The target is an ankyrin repeat domain-containing protein from Caenorhabditis, possibly just one domain of it. The site is a mostly helical surface near its C-terminal end, and the starting design was a helical minibinder of 71 residues. All structures and binding outcomes here were predicted by a model, and none was measured in an assay.

Target sequence: MPAAAEEKATAMLLQCIENGRVDILCSILSQMKNKADFHEQVDVICCSEGTLLHIAVTLDSTDTVSALLANGVNACVQNNEGKTAFQCCKSDAVRNAFVQEVLRAITMSK

Starting binder: MKSLKEQKFDIIRKYAEKNPIIKIILIMLEQYDGNREKVSDEIKALFIEIIKYYAKDDEAMILMLEIVNSN

Co-folded model of the target and the binder:
Amino acid sequence: MPAAAEEKATAMLLQCIENGRVDILCSILSQMKNKADFHEQVDVICCSEGTLLHIAVTLDSTDTVSALLANGVNACVQNNEGKTAFQCCKSDAVRNAFVQEVLRAITMSK
Amino acid sequence: MKSLKEQKFDIIRKYAEKNPIIKIILIMLEQYDGNREKVSDEIKALFIEIIKYYAKDDEAMILMLEIVNSN
């Protein structure tokens, strides 16, 4: 996707996250995730909090965090403070979303 | 004679007997170890962060991280 499309996709994803539209977020992510520029679009530092995943954690939105993780965003990106999104979690509910994603990934068969 | 990895698991199991959080992480670690070739680097790194946050005992934490990083 061209650079302008990258800015639009990041802005659209951020809007979905801020408005709690996890259904639309997942639809957009599934269209993007097999494209070569997926990680350039979803794993970019896009605000003072960090990546989209950092924003979802800051909003304490378990469903949004789970959706981002399930669609392959990079949970290891550090924000400008050197922190991953997991390190920024405020609640055990959101931390559990990360735990459940790891558990799902390590028990995935075939 | 047990392998070094099995010896590490045995020590962690003793901690898990008295700490239900360690018991949950140990279950995850056993699954990880059995499926490690299928686990992405990103999931491995996230699991390491989870271990560091939840394993409040330095010995159990160190041994878990050694197992995760053993290949």
């Amino acid at each position: 996707m061209p650079a302008a499309a990258e800015e639009k996709a990041t802005a659209m994803l951020l809007q979905c996250i801020e408005n709690g539209r996890v259904d639309i977020l997942c639809s957009i992510l599934s269209q993007m995730k097999n494209k070569a520029d997926f990680h350039e679009q979803v794993d970019v530092i896009c605000c003072s909090e960090g990546t989209l995943l950092h924003i979802a954690v800051t909003l304490d939105s378990t469903d949004t965090v789970s959706a981002l993780l399930a669609n392959g965003v990079n949970a290891c990106v550090q924000n400008n403070e050197g922190k991953t999104a997991f390190q920024c979690c405020k609640s055990d509910a959101v931390r559990n979303a990360f735990v459940q994603e790891v558990l799902r990934a390590i028990t995935m068969s075939k | 004679m047990k392998s070094l990895k099995e010896q590490k698991f045995d020590i962690i199991r003793k901690y898990a007997e008295k700490n239900p959080i360690i018991k949950i992480i140990l279950i995850m670690l056993e699954q990880y170890d059995g499926n490690r070739e299928k686990v992405s680097d990103e999931i491995k790194a996230l699991f390491i962060e989870i271990i560091k946050y939840y394993a409040k005992d330095d010995e159990a934490m160190i041994l878990m991280l050694e197992i995760v990083n053993s290949n």

The first design changed the binder's isoleucine 50 to leucine in helix 3, where Ile50 lay against the target's Phe86, Val99 and Val102. Predicted binding was unchanged, and the start remained the running best. Leucine kept those partners and added Phe98, while neighbouring contacts shifted. This greasy patch apparently accepted either branching pattern.

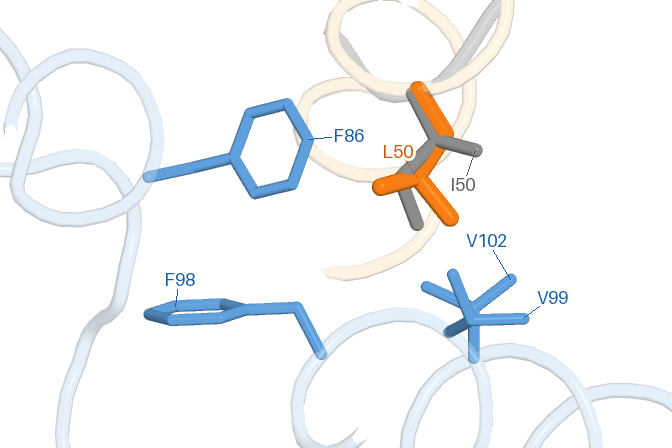
Isoleucine 50 to leucine, with the old side chain gray, the new one orange, and target Phe86, Phe98, Val99 and Val102 blue. Throughout, dashed lines are the polar contacts of just the one model drawn; a bond that most other predictions lack is treated as absent in the text.

The next design combined glutamine 31 to glutamate, phenylalanine 47 to tyrosine and tyrosine 53 to valine. Gln31, in helix 2, had touched the target's Ile106 and Thr107. In helix 3, Phe47 had met Val102, while Tyr53 rested on Phe86 and Arg95 and hydrogen-bonded to the latter. This was a far poorer predicted binder. Glu31 gave up Ile106 and formed a salt bridge with target Lys110, Tyr47 kept Val102, and Val53 lost Arg95. Lost packing and added polarity may have outweighed the salt bridge, though no one edit could be blamed.

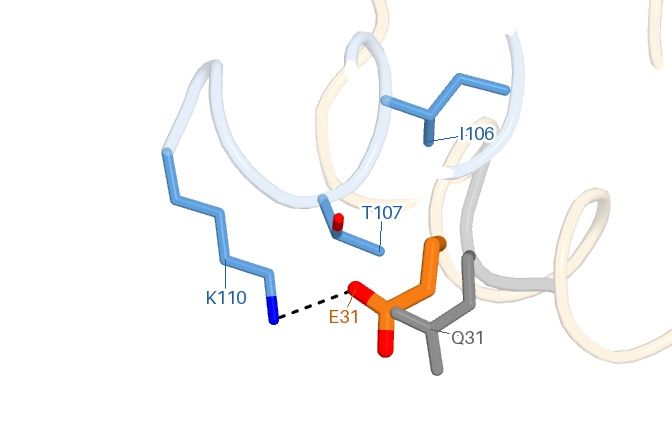
Glutamine 31 to glutamate, with target Ile106, Thr107 and Lys110.

Methionine 28 to glycine, tyrosine 32 to arginine and glutamate 49 to lysine came together. Met28 had covered the target's Val99, Val102 and Leu103, Tyr32 had touched Ile106, and Glu49 had met Phe86 and hydrogen-bonded to Gln87. The modelled interface deteriorated sharply, and the binder sat differently. Gly28 and Lys49 made no stable contact, while Arg32 hydrogen-bonded to the backbone of target Ala105. Losing packing across both helices probably unseated it.

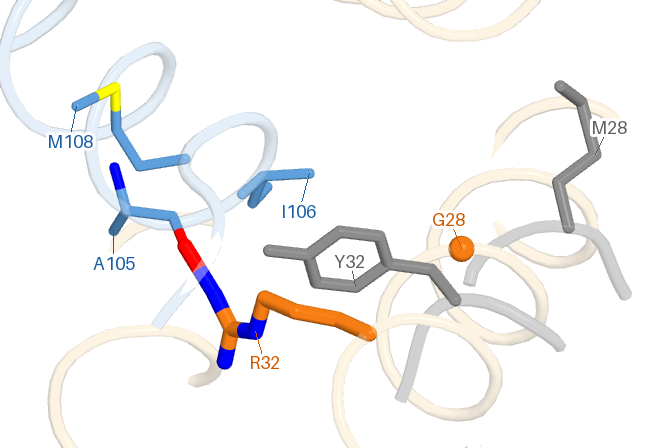
Methionine 28 to glycine and tyrosine 32 to arginine, with the old binder laid onto the new pose beside target Ala105, Ile106 and Met108.

Phenylalanine 47 to tryptophan enlarged the ring resting on target Val102. By the model, this design was much less likely to bind, and it could not be placed reliably on the target. The indole may have been too bulky for the space.

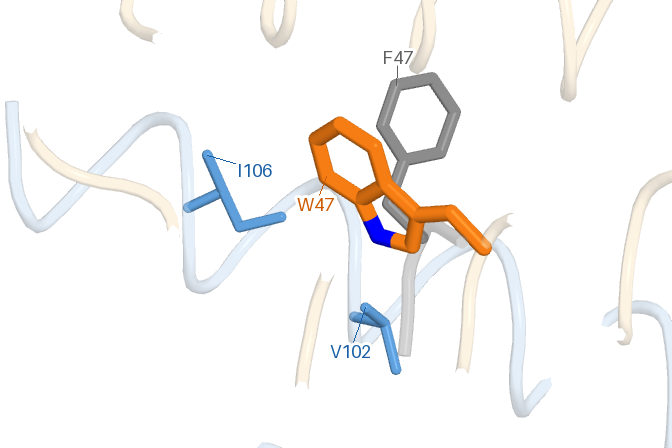
Phenylalanine 47 to tryptophan, with target Val102 and Ile106.

Glutamine 31 to tryptophan replaced the amide beside the target's Ile106 and Thr107. Predicted binding held level, so the start stayed in place. Trp31 kept both partners, while binder Asn35 lost its hydrogen bond to the Ile106 backbone. There seemed to be room for a ring here, but no net reward.

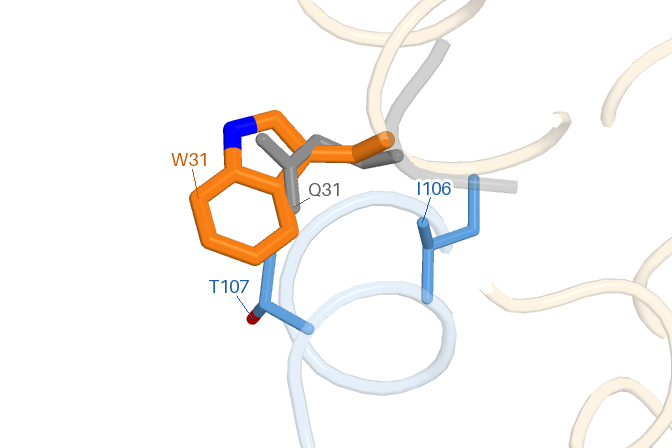
Glutamine 31 to tryptophan, with target Ile106 and Thr107.

Valine 39 to phenylalanine altered a binder loop residue that leaned on target Ile106. Predicted binding was greatly reduced. The ring kept Ile106 and reached Ser109, and contacts appeared elsewhere with the target's Cys76 and Val99. However, binder Asn35 lost its hydrogen bond and Ile43 left target Val102, suggesting that the bulk disturbed the surrounding fit.

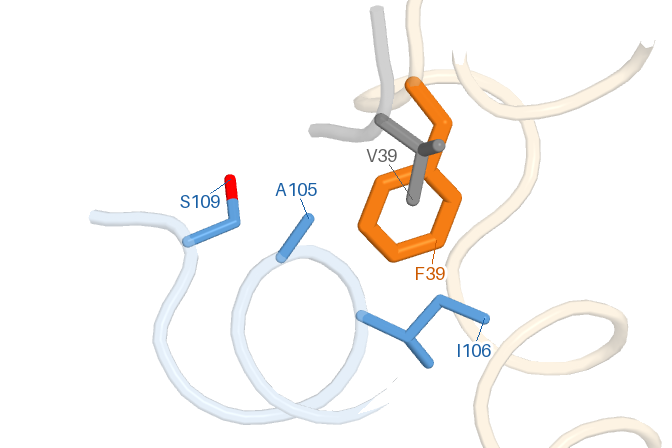
Valine 39 to phenylalanine, with target Ala105, Ile106 and Ser109.

Glutamine 31 to leucine revisited the position against the target's Ile106 and Thr107. It gave a better predicted binder and became the running best. Leu31 only grazed Leu103, Ile106 and Thr107, so the contacts did not explain the gain. A medium-sized, helix-favoring hydrophobe may have suited this edge better than an amide or a large ring.

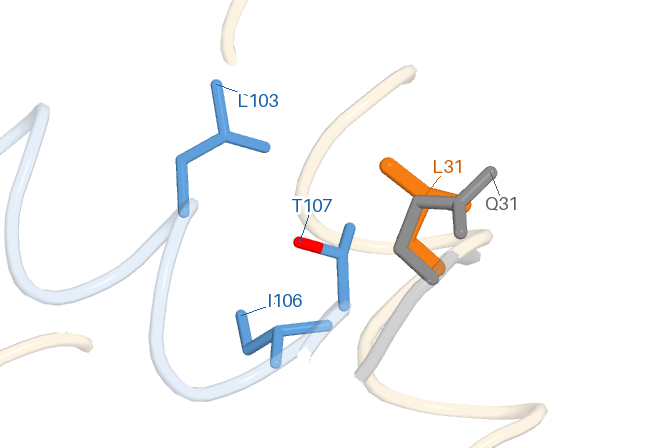
Glutamine 31 to leucine, with target Leu103, Ile106 and Thr107.

On that background came methionine 28 to serine, asparagine 35 to leucine and alanine 60 to leucine. Met28 had been touching the target's Val99 and Val102, Asn35 merely brushed Ile106, and Ala60, in helix 4, had no stable target contact. The modelled interface improved, and all three edits joined Leu31 in the running best. Leu35 lay against the target's Ile106, Ser109 and Lys110, Ser28 skimmed Leu103 and Ile106, and Leu60 stayed clear. Binder Ile21 and Ile24 now reached Val99, and Phe47 reached Ile106, although Ile43 left Val102. A smaller residue 28 may have let the helices settle while Leu35 added nonpolar cover, but the credit could not be divided.

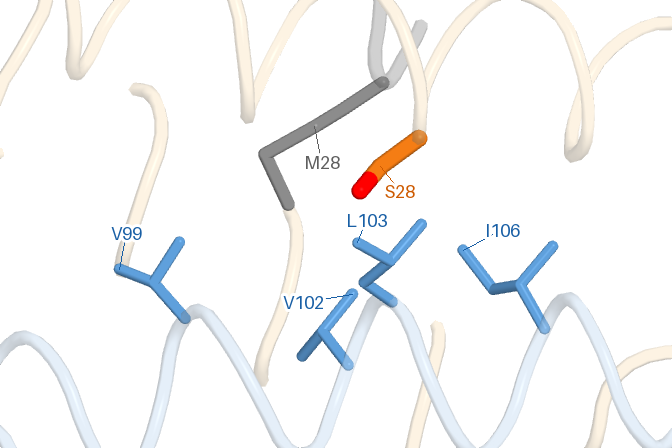
Methionine 28 to serine, with target Val99, Val102, Leu103 and Ile106.

Isoleucine 24 to threonine changed a helix 2 residue touching target Val99. The design was about as likely to bind, by the model, and was not kept. Thr24 still met Val99, so a smaller branched side chain seemed sufficient.

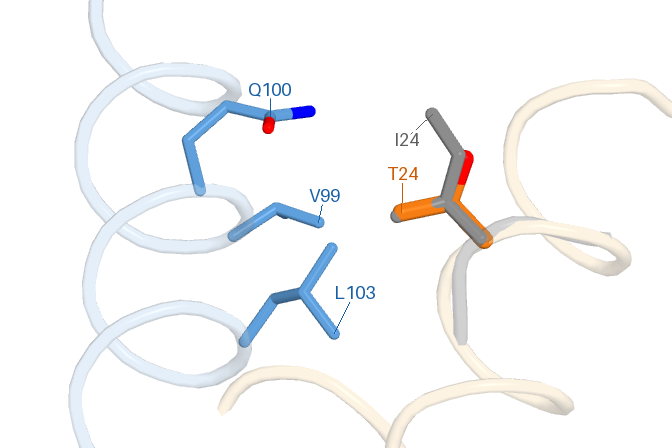
Isoleucine 24 to threonine, with target Val99, Gln100 and Leu103.

Another design joined isoleucine 24 to threonine with leucine 26 to tyrosine and isoleucine 50 to leucine. Ile24 had touched the target's Val99, Leu26 had no regular partner, and Ile50 had met Phe86, Phe98, Val99 and Val102. Predicted binding stayed much the same, as did the running best. Thr24 and Leu50 kept their partners and Tyr26 stayed off the target, which probably preserved the central packing despite shifts around it.

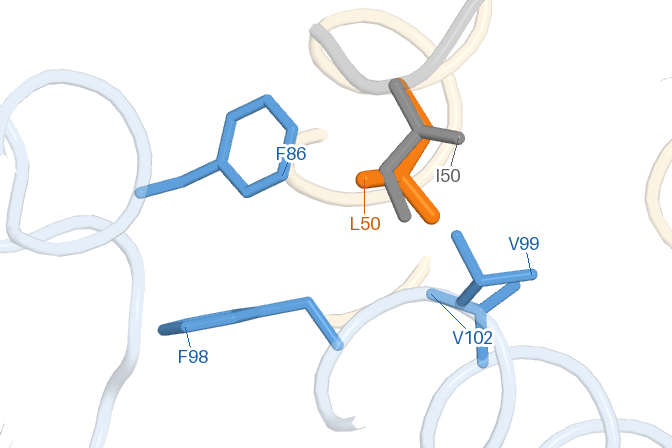
Isoleucine 50 to leucine, with target Phe86, Phe98, Val99 and Val102.

Tyrosine 32 to phenylalanine removed the hydroxyl from the ring on target Ile106. The modelled interface neither improved nor deteriorated, and tyrosine was retained. Phe32 made the same contact, suggesting that the hydroxyl was dispensable.

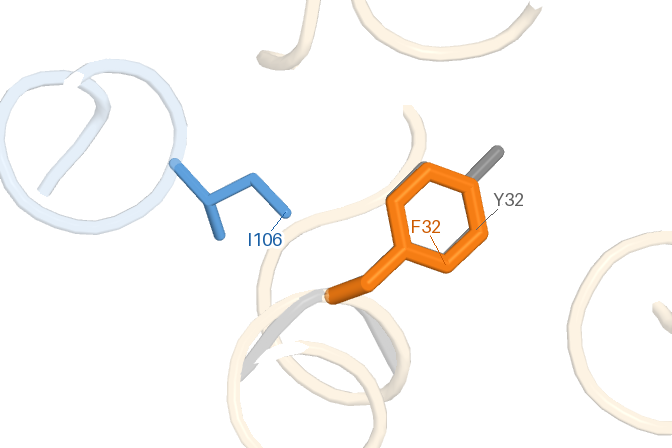
Tyrosine 32 to phenylalanine, with target Ile106.

Isoleucine 50 to leucine was then tried alone on the running best, amid the target's Phe86, Phe98, Val99 and Val102. Predicted binding was unchanged, and isoleucine stayed. Leucine met the same residues, apparently enough to tolerate binder Ile21, Leu46 and Tyr54 slipping off Val99, Phe86 and Arg95, respectively.

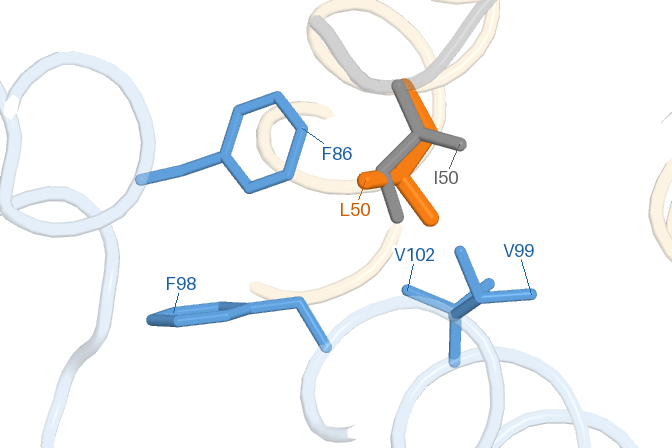
Isoleucine 50 to leucine alone, with target Phe86, Phe98, Val99 and Val102.

Phenylalanine 47 to leucine replaced the ring spanning the target's Val102 and Ile106. The result was a comparable predicted binder, and it was not adopted. Leu47 kept only Val102, and binder Ile43 picked up Ile106 as Tyr32 left it. Unlike tryptophan, a smaller hydrophobe seemed to fit, with a neighbour compensating.

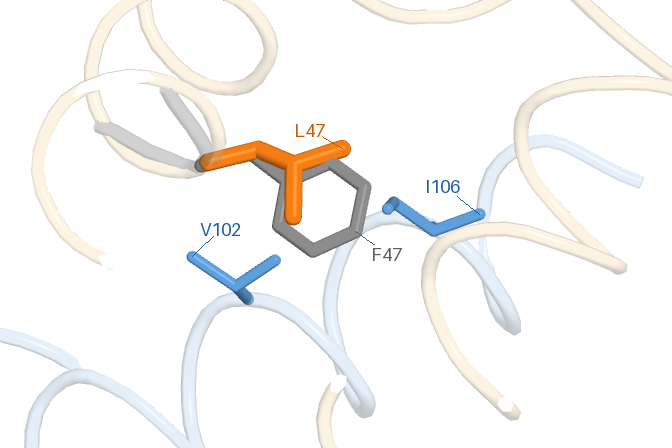
Phenylalanine 47 to leucine, with target Val102 and Ile106.

Tyrosine 32 to lysine swapped the ring on target Ile106 for a charged chain. Predicted binding fell steeply. Lys32 found no stable partner, binder Phe47 lost Ile106, and Leu35 lost Ser109 and Lys110. New contacts with the target's Leu103 and Gln87 did not compensate. Since phenylalanine was tolerated, the ring probably supported this hydrophobic cluster, and the positive charge may also have been unwelcome near target Lys110.

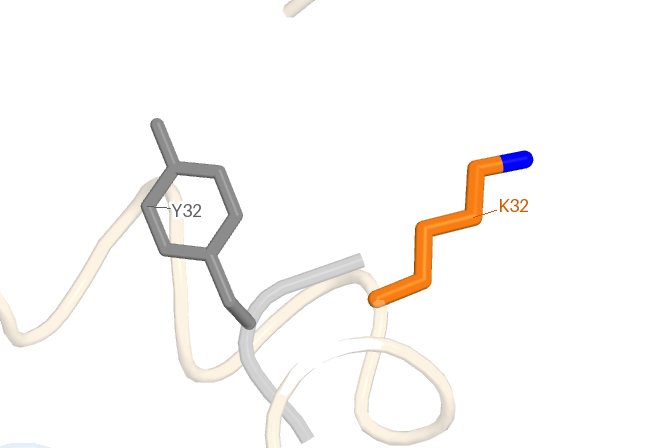
Tyrosine 32 to lysine, with the old binder laid onto the new pose and no target residue close enough to draw.

Arginine 13 to lysine changed a helix 1 residue with no regular target contact. Predicted binding did not shift appreciably, and arginine remained. Lys13 also stayed off the target and kept the charge, which likely explained the indifference.

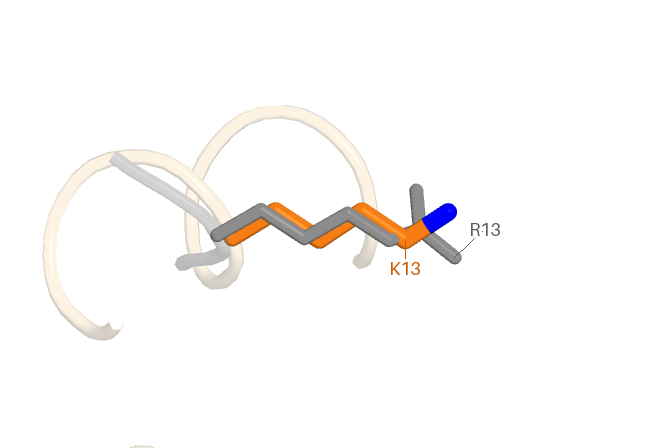
Arginine 13 to lysine, with no target residue near enough to show.

Isoleucine 27 to lysine was combined with phenylalanine 47 to leucine and isoleucine 50 to leucine. Ile27 had grazed the target's Leu103, Phe47 had touched Val102 and Ile106, and Ile50 had met Phe86, Phe98, Val99 and Val102. The modelled interface was about as good, leaving the running best in place. Lys27 lay against Leu103, presumably through its hydrocarbon stem. Leu50 kept its partners and Leu47 kept Val102, while binder Ile43 again took up Ile106, so the hydrophobic cover seemed largely intact.

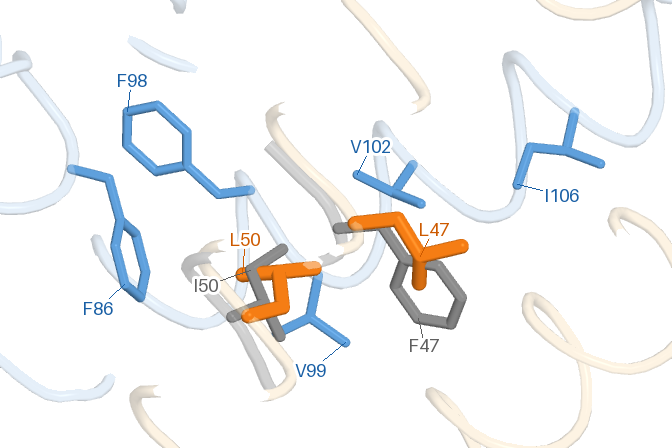
Isoleucine 50 to leucine and phenylalanine 47 to leucine, with target Phe86, Phe98, Val99, Val102 and Ile106.

The best design overall carried Ser28, Leu31, Leu35 and Leu60. It was a better predicted binder than the start, with a confidently modelled interface.

Final binder: MKSLKEQKFDIIRKYAEKNPIIKIILISLELYDGLREKVSDEIKALFIEIIKYYAKDDELMILMLEIVNSN

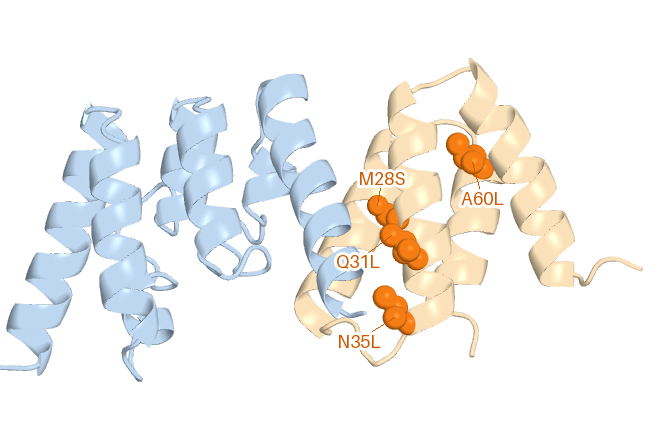
The whole final complex, with the target pale blue, the binder pale orange and the side chains that differ from the start as orange spheres.

The predictions favor hydrophobic cover along the target's Phe86, Phe98, Val99, Val102 and Ile106. Binder Leu46 and isoleucine or leucine at 50 cover the phenylalanine end, with phenylalanine or leucine at 47 over Val102. Around Ile106, they favor tyrosine or phenylalanine at 32, a compact valine at 39 and leucine at 31, plus Leu35 and Ser28, whose benefit appeared only together with Leu60. At the rim, binder Glu49 and Tyr53 hydrogen-bond to the target's Thr84 and Arg95, though neither was tested alone. Positions 13, 24, 26 and 27 tolerated the substitutions tried. The things to avoid, by the model, are tryptophan at 47, phenylalanine at 39, lysine at 32, and combinations that trade nonpolar packing for charge.